The target was a Bacteroidota acid phosphatase of HAD superfamily subfamily IIIB, or possibly one domain of it. The site spanned helices, loops and strands, including the C-terminus.

Target sequence: MTISFDLDDTLIPGVKRFNTEPQTFLQKLCGIEKLRLGTIDLIQTLQAQGHTIFIYTTSFRKTRKIWWTFRSYGIKPDKIINQTIHEKILGENRKYYSKYPPAFAIDIHIDDSKGVEMEGNRFNFKTIIIAEDNPNWTEFILNTISA

Starting antibody Fv: VH: DVQLQESGPSLVKPSQTLSLTCSVTGDSPYTLSWSWIRKFPGNRLEYMGYVALEGGSKYNPSLKSRISITRDTSKNQYYLDLNSVTTEDTATYYCANYALTYWGQGTLVTVSA VL: DIVLTQSPATLSVTPGNSVSLSCRASQSVSNYLHWYQQKSHESPRLLIKYASTRESGIPSRFRGRGRGTRFRLSINSVETEDFGMYFCQQSRRLPYTFGGGTKLEIK

The two are predicted to dock like this:
Amino acid sequence: MTISFDLDDTLIPGVKRFNTEPQTFLQKLCGIEKLRLGTIDLIQTLQAQGHTIFIYTTSFRKTRKIWWTFRSYGIKPDKIINQTIHEKILGENRKYYSKYPPAFAIDIHIDDSKGVEMEGNRFNFKTIIIAEDNPNWTEFILNTISA
Amino acid sequence: DVQLQESGPSLVKPSQTLSLTCSVTGDSPYTLSWSWIRKFPGNRLEYMGYVALEGGSKYNPSLKSRISITRDTSKNQYYLDLNSVTTEDTATYYCANYALTYWGQGTLVTVSA
Amino acid sequence: DIVLTQSPATLSVTPGNSVSLSCRASQSVSNYLHWYQQKSHESPRLLIKYASTRESGIPSRFRGRGRGTRFRLSINSVETEDFGMYFCQQSRRLPYTFGGGTKLEIK
Repeated sequence: MTISFDLDDTLIPGVKRFNTEPQTFLQKLCGIEKLRLGTIDLIQTLQAQGHTIFIYTTSFRKTRKIWWTFRSYGIKPDKIINQTIHEKILGENRKYYSKYPPAFAIDIHIDDSKGVEMEGNRFNFKTIIIAEDNPNWTEFILNTISA
Repeated sequence: DVQLQESGPSLVKPSQTLSLTCSVTGDSPYTLSWSWIRKFPGNRLEYMGYVALEGGSKYNPSLKSRISITRDTSKNQYYLDLNSVTTEDTATYYCANYALTYWGQGTLVTVSA
Repeated sequence: DIVLTQSPATLSVTPGNSVSLSCRASQSVSNYLHWYQQKSHESPRLLIKYASTRESGIPSRFRGRGRGTRFRLSINSVETEDFGMYFCQQSRRLPYTFGGGTKLEIK
């Protein structure tokens, strides 16, 4: 299965707040963004189960920056889709969606936004929505994926 | 507002490659990724796979070594190739969008010596 | 593969009466279960998506319910245009799979 994750307010703190993975001194010195607690184990577990893991974000962060952020935590995403790539691939159709996972062969998209869930219902793509305050968010995802 | 139309031969010999084309007309947000489905005699439906807008494909494992689904965005067409067919591949073949909400009219392909 | 078992295979009904069709999955599909109608010489037509949401343009006499492994499609006050084949389809896991169908026919 190809599974994608949003960045801001899903895995990286923004407006929403949650506990984060510990950072090394070098990560802190280099200004590496904080990552939601449980992300490392979750992605490694999903990849060990044979899943392909993408990052799909509406931010304009360079894909190289996102890549190094995850690599600094020992994580190797299989593909990164930022807003620039989204707009290039969708072209004129980008006006219909904030995200369209099927254009990238993504089977399920994990996000924090109810708006993305509504788009998924309207345009028939699968989502898992995680709450800011769910301490069991990784278990919820693992159970939903394996169920 | 969207129409999908299958085309290709109605008769194919065993061991040959079955090749079908789906032509897409109309403008819709639902036409960004495309699927092939077949219906065997006896009303059994089988999902064959899809091709994504960015070009990636996902196939039914039962067809994995024999199937190719590709696209040509400049022609608004996508294609099914099924290699090494047998009589058990005789079916009505449908193209559809990713969500399976728009379907072509179907084309019967008979595999017979 | 996720096997979808539909029952009954054939359902005879007098127009105006109501019916219920069953679909059972070999493992949980959550709410990723969809219902299609196919009349003779036509392509499948989506009726219900995500177990219970009617597709645009589908009459309100069609209702879906269920979650997990057990699903039902109800048709209140069957009309003559409702006769044909009905299939359930799961989109929880690739390959997507279809049930064997229920034929709805005039009694």

Binder residues are marked HC (heavy chain) or LC (light chain) and numbered sequentially along each; unmarked residues are the target's. All structures and binding outcomes were computer predictions, not measurements.

## Mutant 1

With HC Y30->R + HC S33->A + LC L94->M, predicted binding was essentially unchanged. HC R30 lost the aromatic packing against F123, and HC A33 replaced a hydrogen bond to the P102 backbone with nonpolar contact. Neither original interaction seemed essential, but the starting Fv remained the working design.

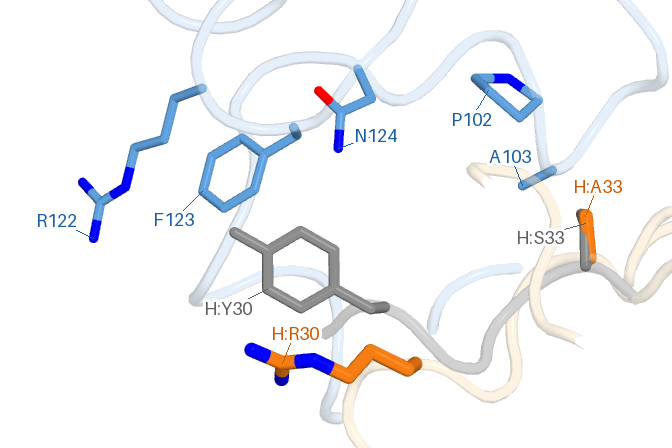
HC Y30->R + HC S33->A near P102 and F123, with old side chains gray, new ones orange and target residues blue. Dashes in these pictures mark polar contacts in a single prediction; some don't hold up in repeat predictions, and the text doesn't count them.

## Mutant 2

Had HC S28->T + HC T101->K + LC S28->T been adopted, the expected hold on the target would have been about as tight. LC T28, a methyl group larger, settled against A147, while the HC positions lost only glancing contacts with N93 and N124.

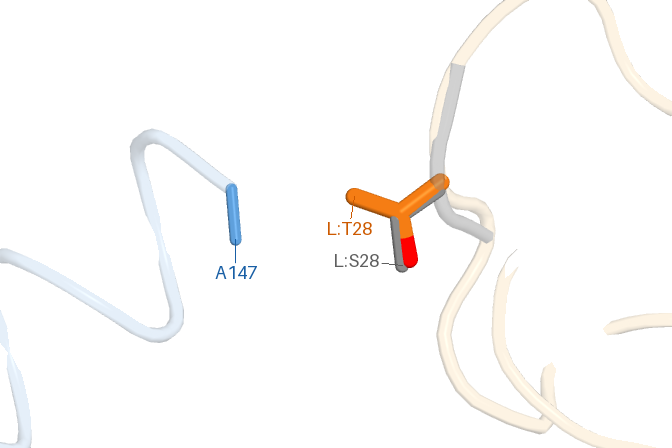
LC S28->T beside A147.

## Mutant 3

This mutant carried LC Y96->E and roughly matched the working design in predicted binding. The tyrosine had only grazed K126, and glutamate formed no lasting salt bridge despite its complementary charge.

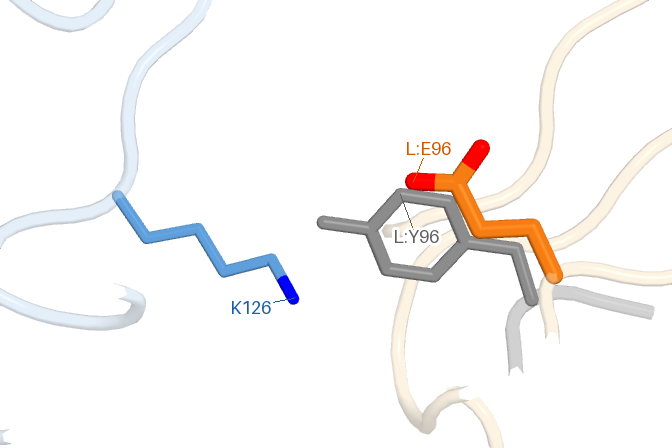
LC Y96->E beside K126.

## Mutant 4

The binder bearing HC D27->W + HC T101->H + LC R92->S underperformed the working design in prediction and could not be placed reliably. LC R92 had hydrogen-bonded to K126 and the backbone of T144 and A147. Serine's shorter reach may have mattered, though that swap was not isolated.

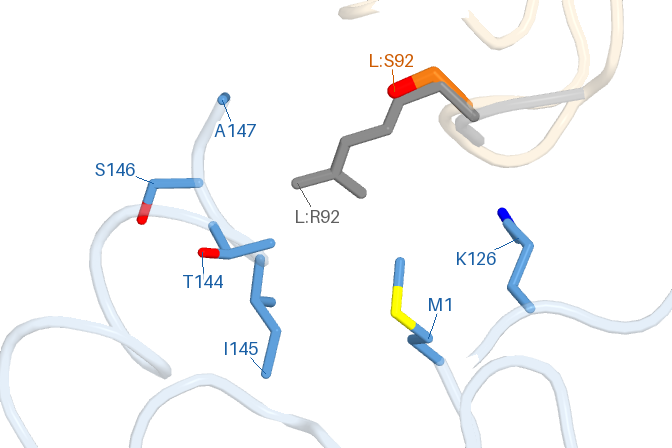
LC R92->S near K126, T144 and A147.

## Mutant 5

HC P29->L + HC Y98->W + LC L94->V was a predicted regression. HC P29 had rested against Y96 and F123, and HC Y98 against P102. No dependable pose emerged, so the contacts could not explain the decline.

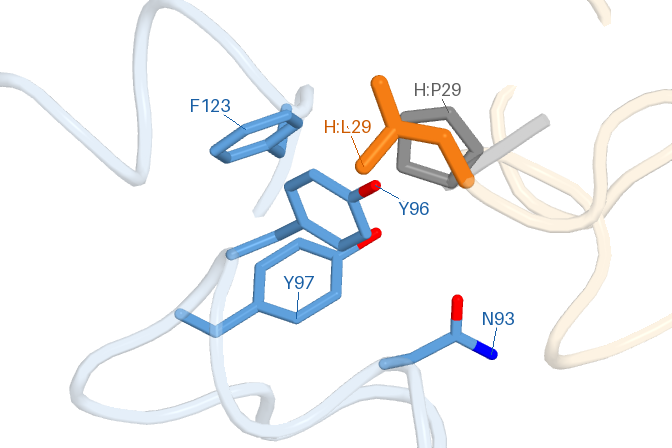
HC P29->L near Y96, Y97 and F123.

## Mutant 6

With HC Y50->L + LC Y32->H + LC R93->K, predicted binding was compromised. LC H32 still met K126, but HC L50 lost A105, and LC K93 lost arginine's hydrogen bonds to the backbone of I145, S146 and A147. Charge alone apparently could not replace the branched guanidinium group there.

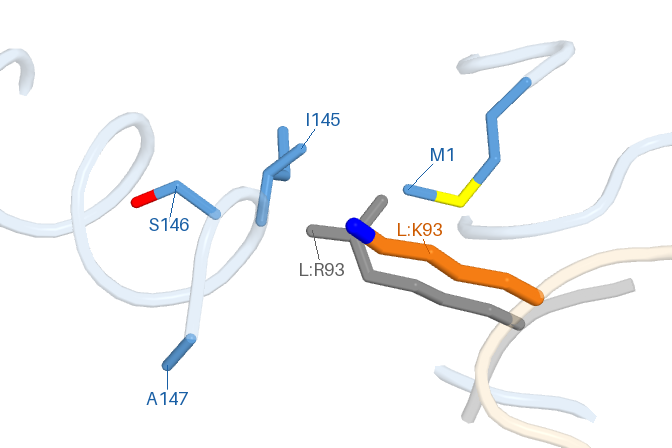
LC R93->K near I145, S146 and A147.

## Mutant 7

Had HC K58->T + LC S28->E + LC R92->Y been adopted, the expected hold would have been far weaker. No reliable pose was found. The swaps removed the lysine that paired with D107 and an arginine that bonded to the C-terminal backbone, and added an acid near that terminus, plausibly spoiling charge complementarity.

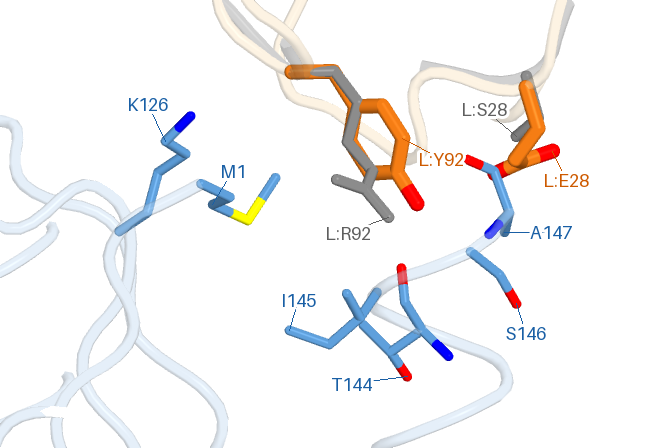
LC R92->Y + LC S28->E laid onto the earlier design's pose, near K126, T144 and A147.

## Mutant 8

This mutant carried LC Y50->Q and outperformed the working design in predicted binding. Tyrosine had simply lain against N124, whereas glutamine hydrogen-bonded to it, suggesting that a flexible amide suited this polar patch. LC K49 also gained a bond to the R122 backbone and HC L32 reached L90, although LC R92 lost its bond to K126. The swap was kept.

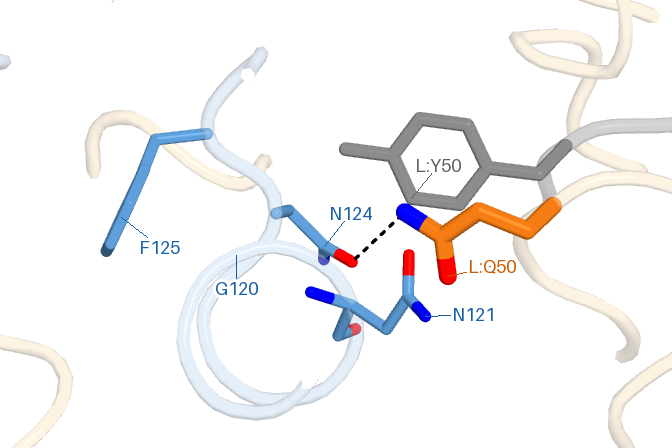
LC Y50->Q near N121 and N124.

## Mutant 9

The binder bearing HC P29->N + HC L53->V + LC Y32->D fell below the working design in modelled binding. HC N29 bonded to Y96 instead of Y97. The shorter HC V53 lost I89 and its backbone bond to A103, while LC D32 scarcely reached K126. Lost packing may have outweighed any polar gain.

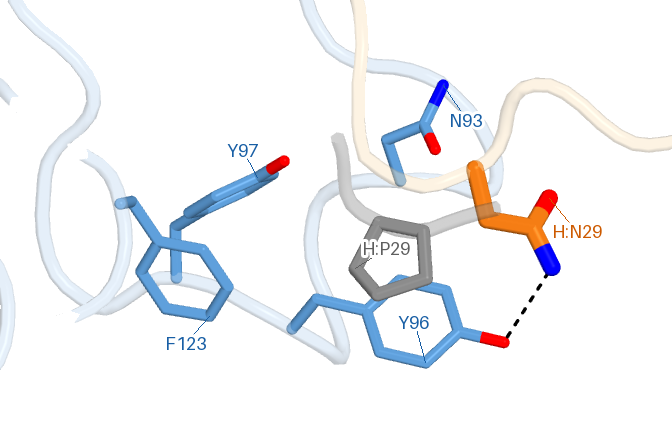
HC P29->N near Y96 and Y97.

## Mutant 10

HC T31->K + HC S33->P + HC E54->T was a predicted improvement. HC T54 gave up the salt bridge to K79 but kept its packing on I89 and F104 and its backbone bond to A103, so the charge appeared dispensable. HC K31 brushed N93, and HC P33 lost serine's contacts with P102. HC L53 took over L90 from HC L32, which also left Y97 and Y100. These shifts did not clearly explain the gain, and all three swaps were carried forward.

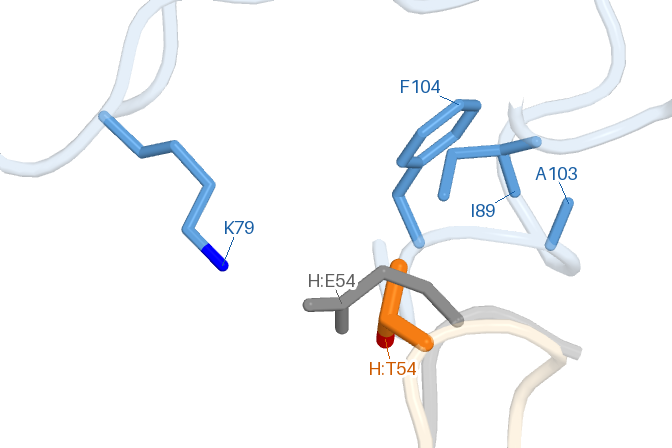
HC E54->T among K79, I89, A103 and F104.

## Mutant 11

With HC A99->G, predicted binding stayed about the same. Alanine had skimmed F123 and N124, whereas glycine bonded to N124 through its backbone, perhaps helped by its flexibility. HC D27 also paired with K95, but the new contacts brought no clear benefit, and the working design stood.

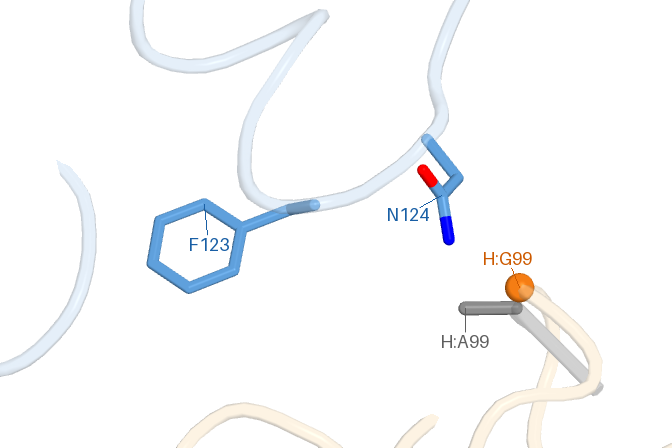
HC A99->G beside F123 and N124.

## Mutant 12

Had HC S28->F + HC L32->W + LC H34->S been adopted, the expected hold would have been weaker. HC W32 traded packing on N93 for marginal contact with Y97 and Y100, and the other swaps lost light contacts with Y96 and N124. HC P29 left Y97 and F123, suggesting that the bulky rings displaced their loop.

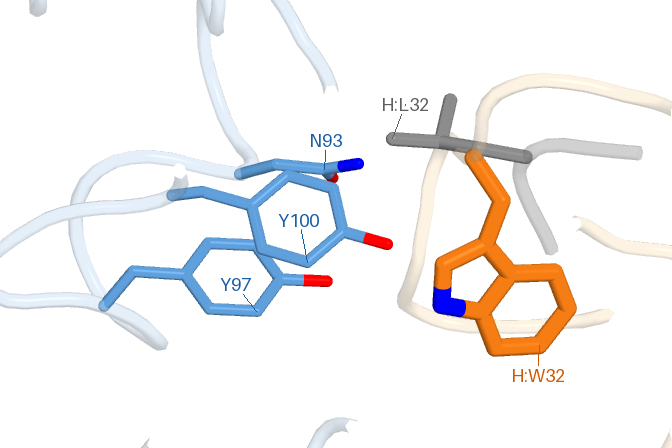
HC L32->W near N93, Y97 and Y100.

## Mutant 13

This mutant carried HC Y50->M + HC Y98->W + LC H34->S and fell far short of the working design in predicted binding. HC W98 spread from P102 onto N124 and F125, while LC Q50 and LC K49 lost their bonds to N124 and R122. The larger ring may have crowded that polar patch, but HC M50 also lost A105, and LC S34 no longer touched N124.

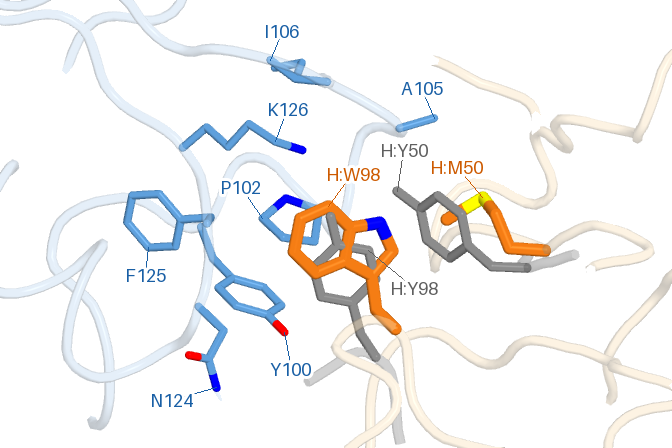
HC Y98->W + HC Y50->M near P102, A105, N124 and F125.

## Mutant 14

The binder bearing HC K31->L + HC Y98->K + LC R93->P greatly underperformed the working design in prediction, with no trustworthy pose. Likely contributors were the loss of the ring against P102 and proline's inability to donate hydrogen bonds to I145 and S146.

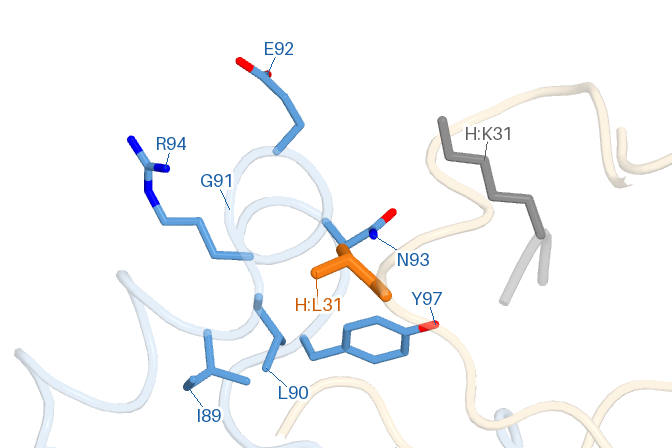
HC K31->L laid onto the earlier design's pose, near L90, N93 and Y97.

## Mutant 15

HC W34->L + HC G56->A + HC A99->G was a computed improvement. HC G99 again bonded to N124, HC A56 newly grazed A105, and HC position 34 stayed off the target. HC K31 gained a backbone bond to N93 as HC P29 lost its contacts. Since the glycine swap alone had been neutral, the gain probably required at least one companion, perhaps through loop repositioning. All three were kept.

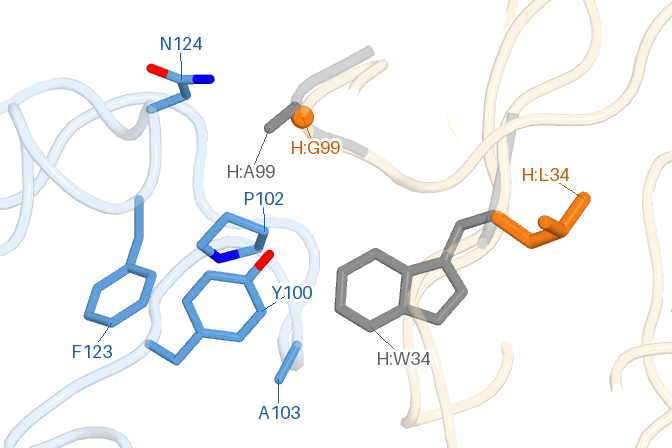
HC A99->G + HC W34->L with P102, F123 and N124.

## Mutant 16

With HC T54->M + LC N31->S + LC R92->L, predicted binding was impaired. HC M54 retained I89 and F104 but lost the backbone bond to A103, and nonpolar LC L92 lost the bond to T144. LC position 31 remained out of contact. HC K31 also lost its bond to N93, and new contacts with K95 and Y96 apparently did not compensate.

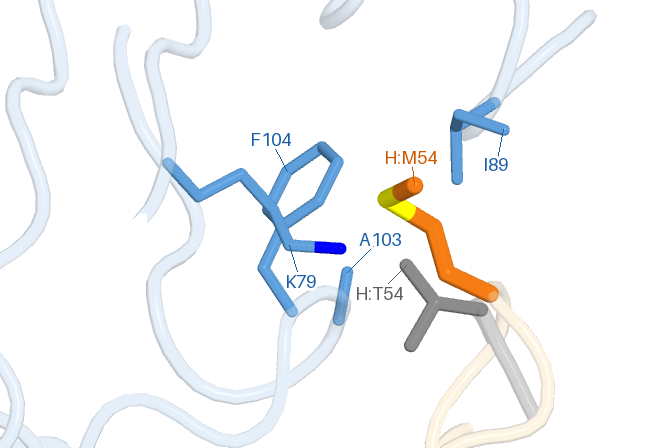
HC T54->M near I89, A103 and F104.

## The resulting design

Mutant 15 was best overall, combining LC Y50->Q + HC T31->K + HC S33->P + HC E54->T + HC W34->L + HC G56->A + HC A99->G. Its interface was modelled with confidence, and its predicted binding far exceeded that of the start.

Final sequence: VH: DVQLQESGPSLVKPSQTLSLTCSVTGDSPYKLPLSWIRKFPGNRLEYMGYVALTGASKYNPSLKSRISITRDTSKNQYYLDLNSVTTEDTATYYCANYGLTYWGQGTLVTVSA VL: DIVLTQSPATLSVTPGNSVSLSCRASQSVSNYLHWYQQKSHESPRLLIKQASTRESGIPSRFRGRGRGTRFRLSINSVETEDFGMYFCQQSRRLPYTFGGGTKLEIK

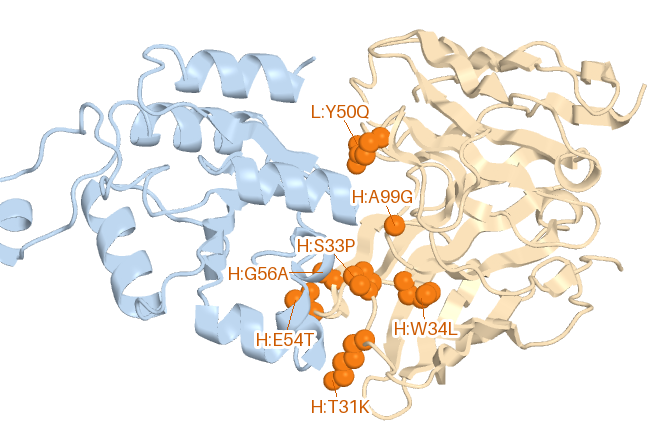
The final complex, with the target pale blue, the binder pale orange and side chains differing from the start as orange spheres.

The predictions favored a nonpolar center: HC Y50 on A105, HC A52 on F104 and A105, HC L53 on I89 and L90, and HC P33 and HC Y98 on P102. Backbone bonds from HC L53 and the compact HC T54 to A103, HC K31 to N93, and HC G99 to N124 accompanied this packing.

Around it, they favored polar side chains: HC K58 paired with D107, and LC R92 and LC R93 bonding to the C-terminal backbone. Glutamine at LC position 50, which finally lay against N121, was the only isolated gain.

They disfavored mutants that replaced either arginine, HC K58, HC Y50, HC Y98 or LC Y32, shortened HC L53, or enlarged HC L32. Those swaps always came in combination, so each individual caution remained an inference.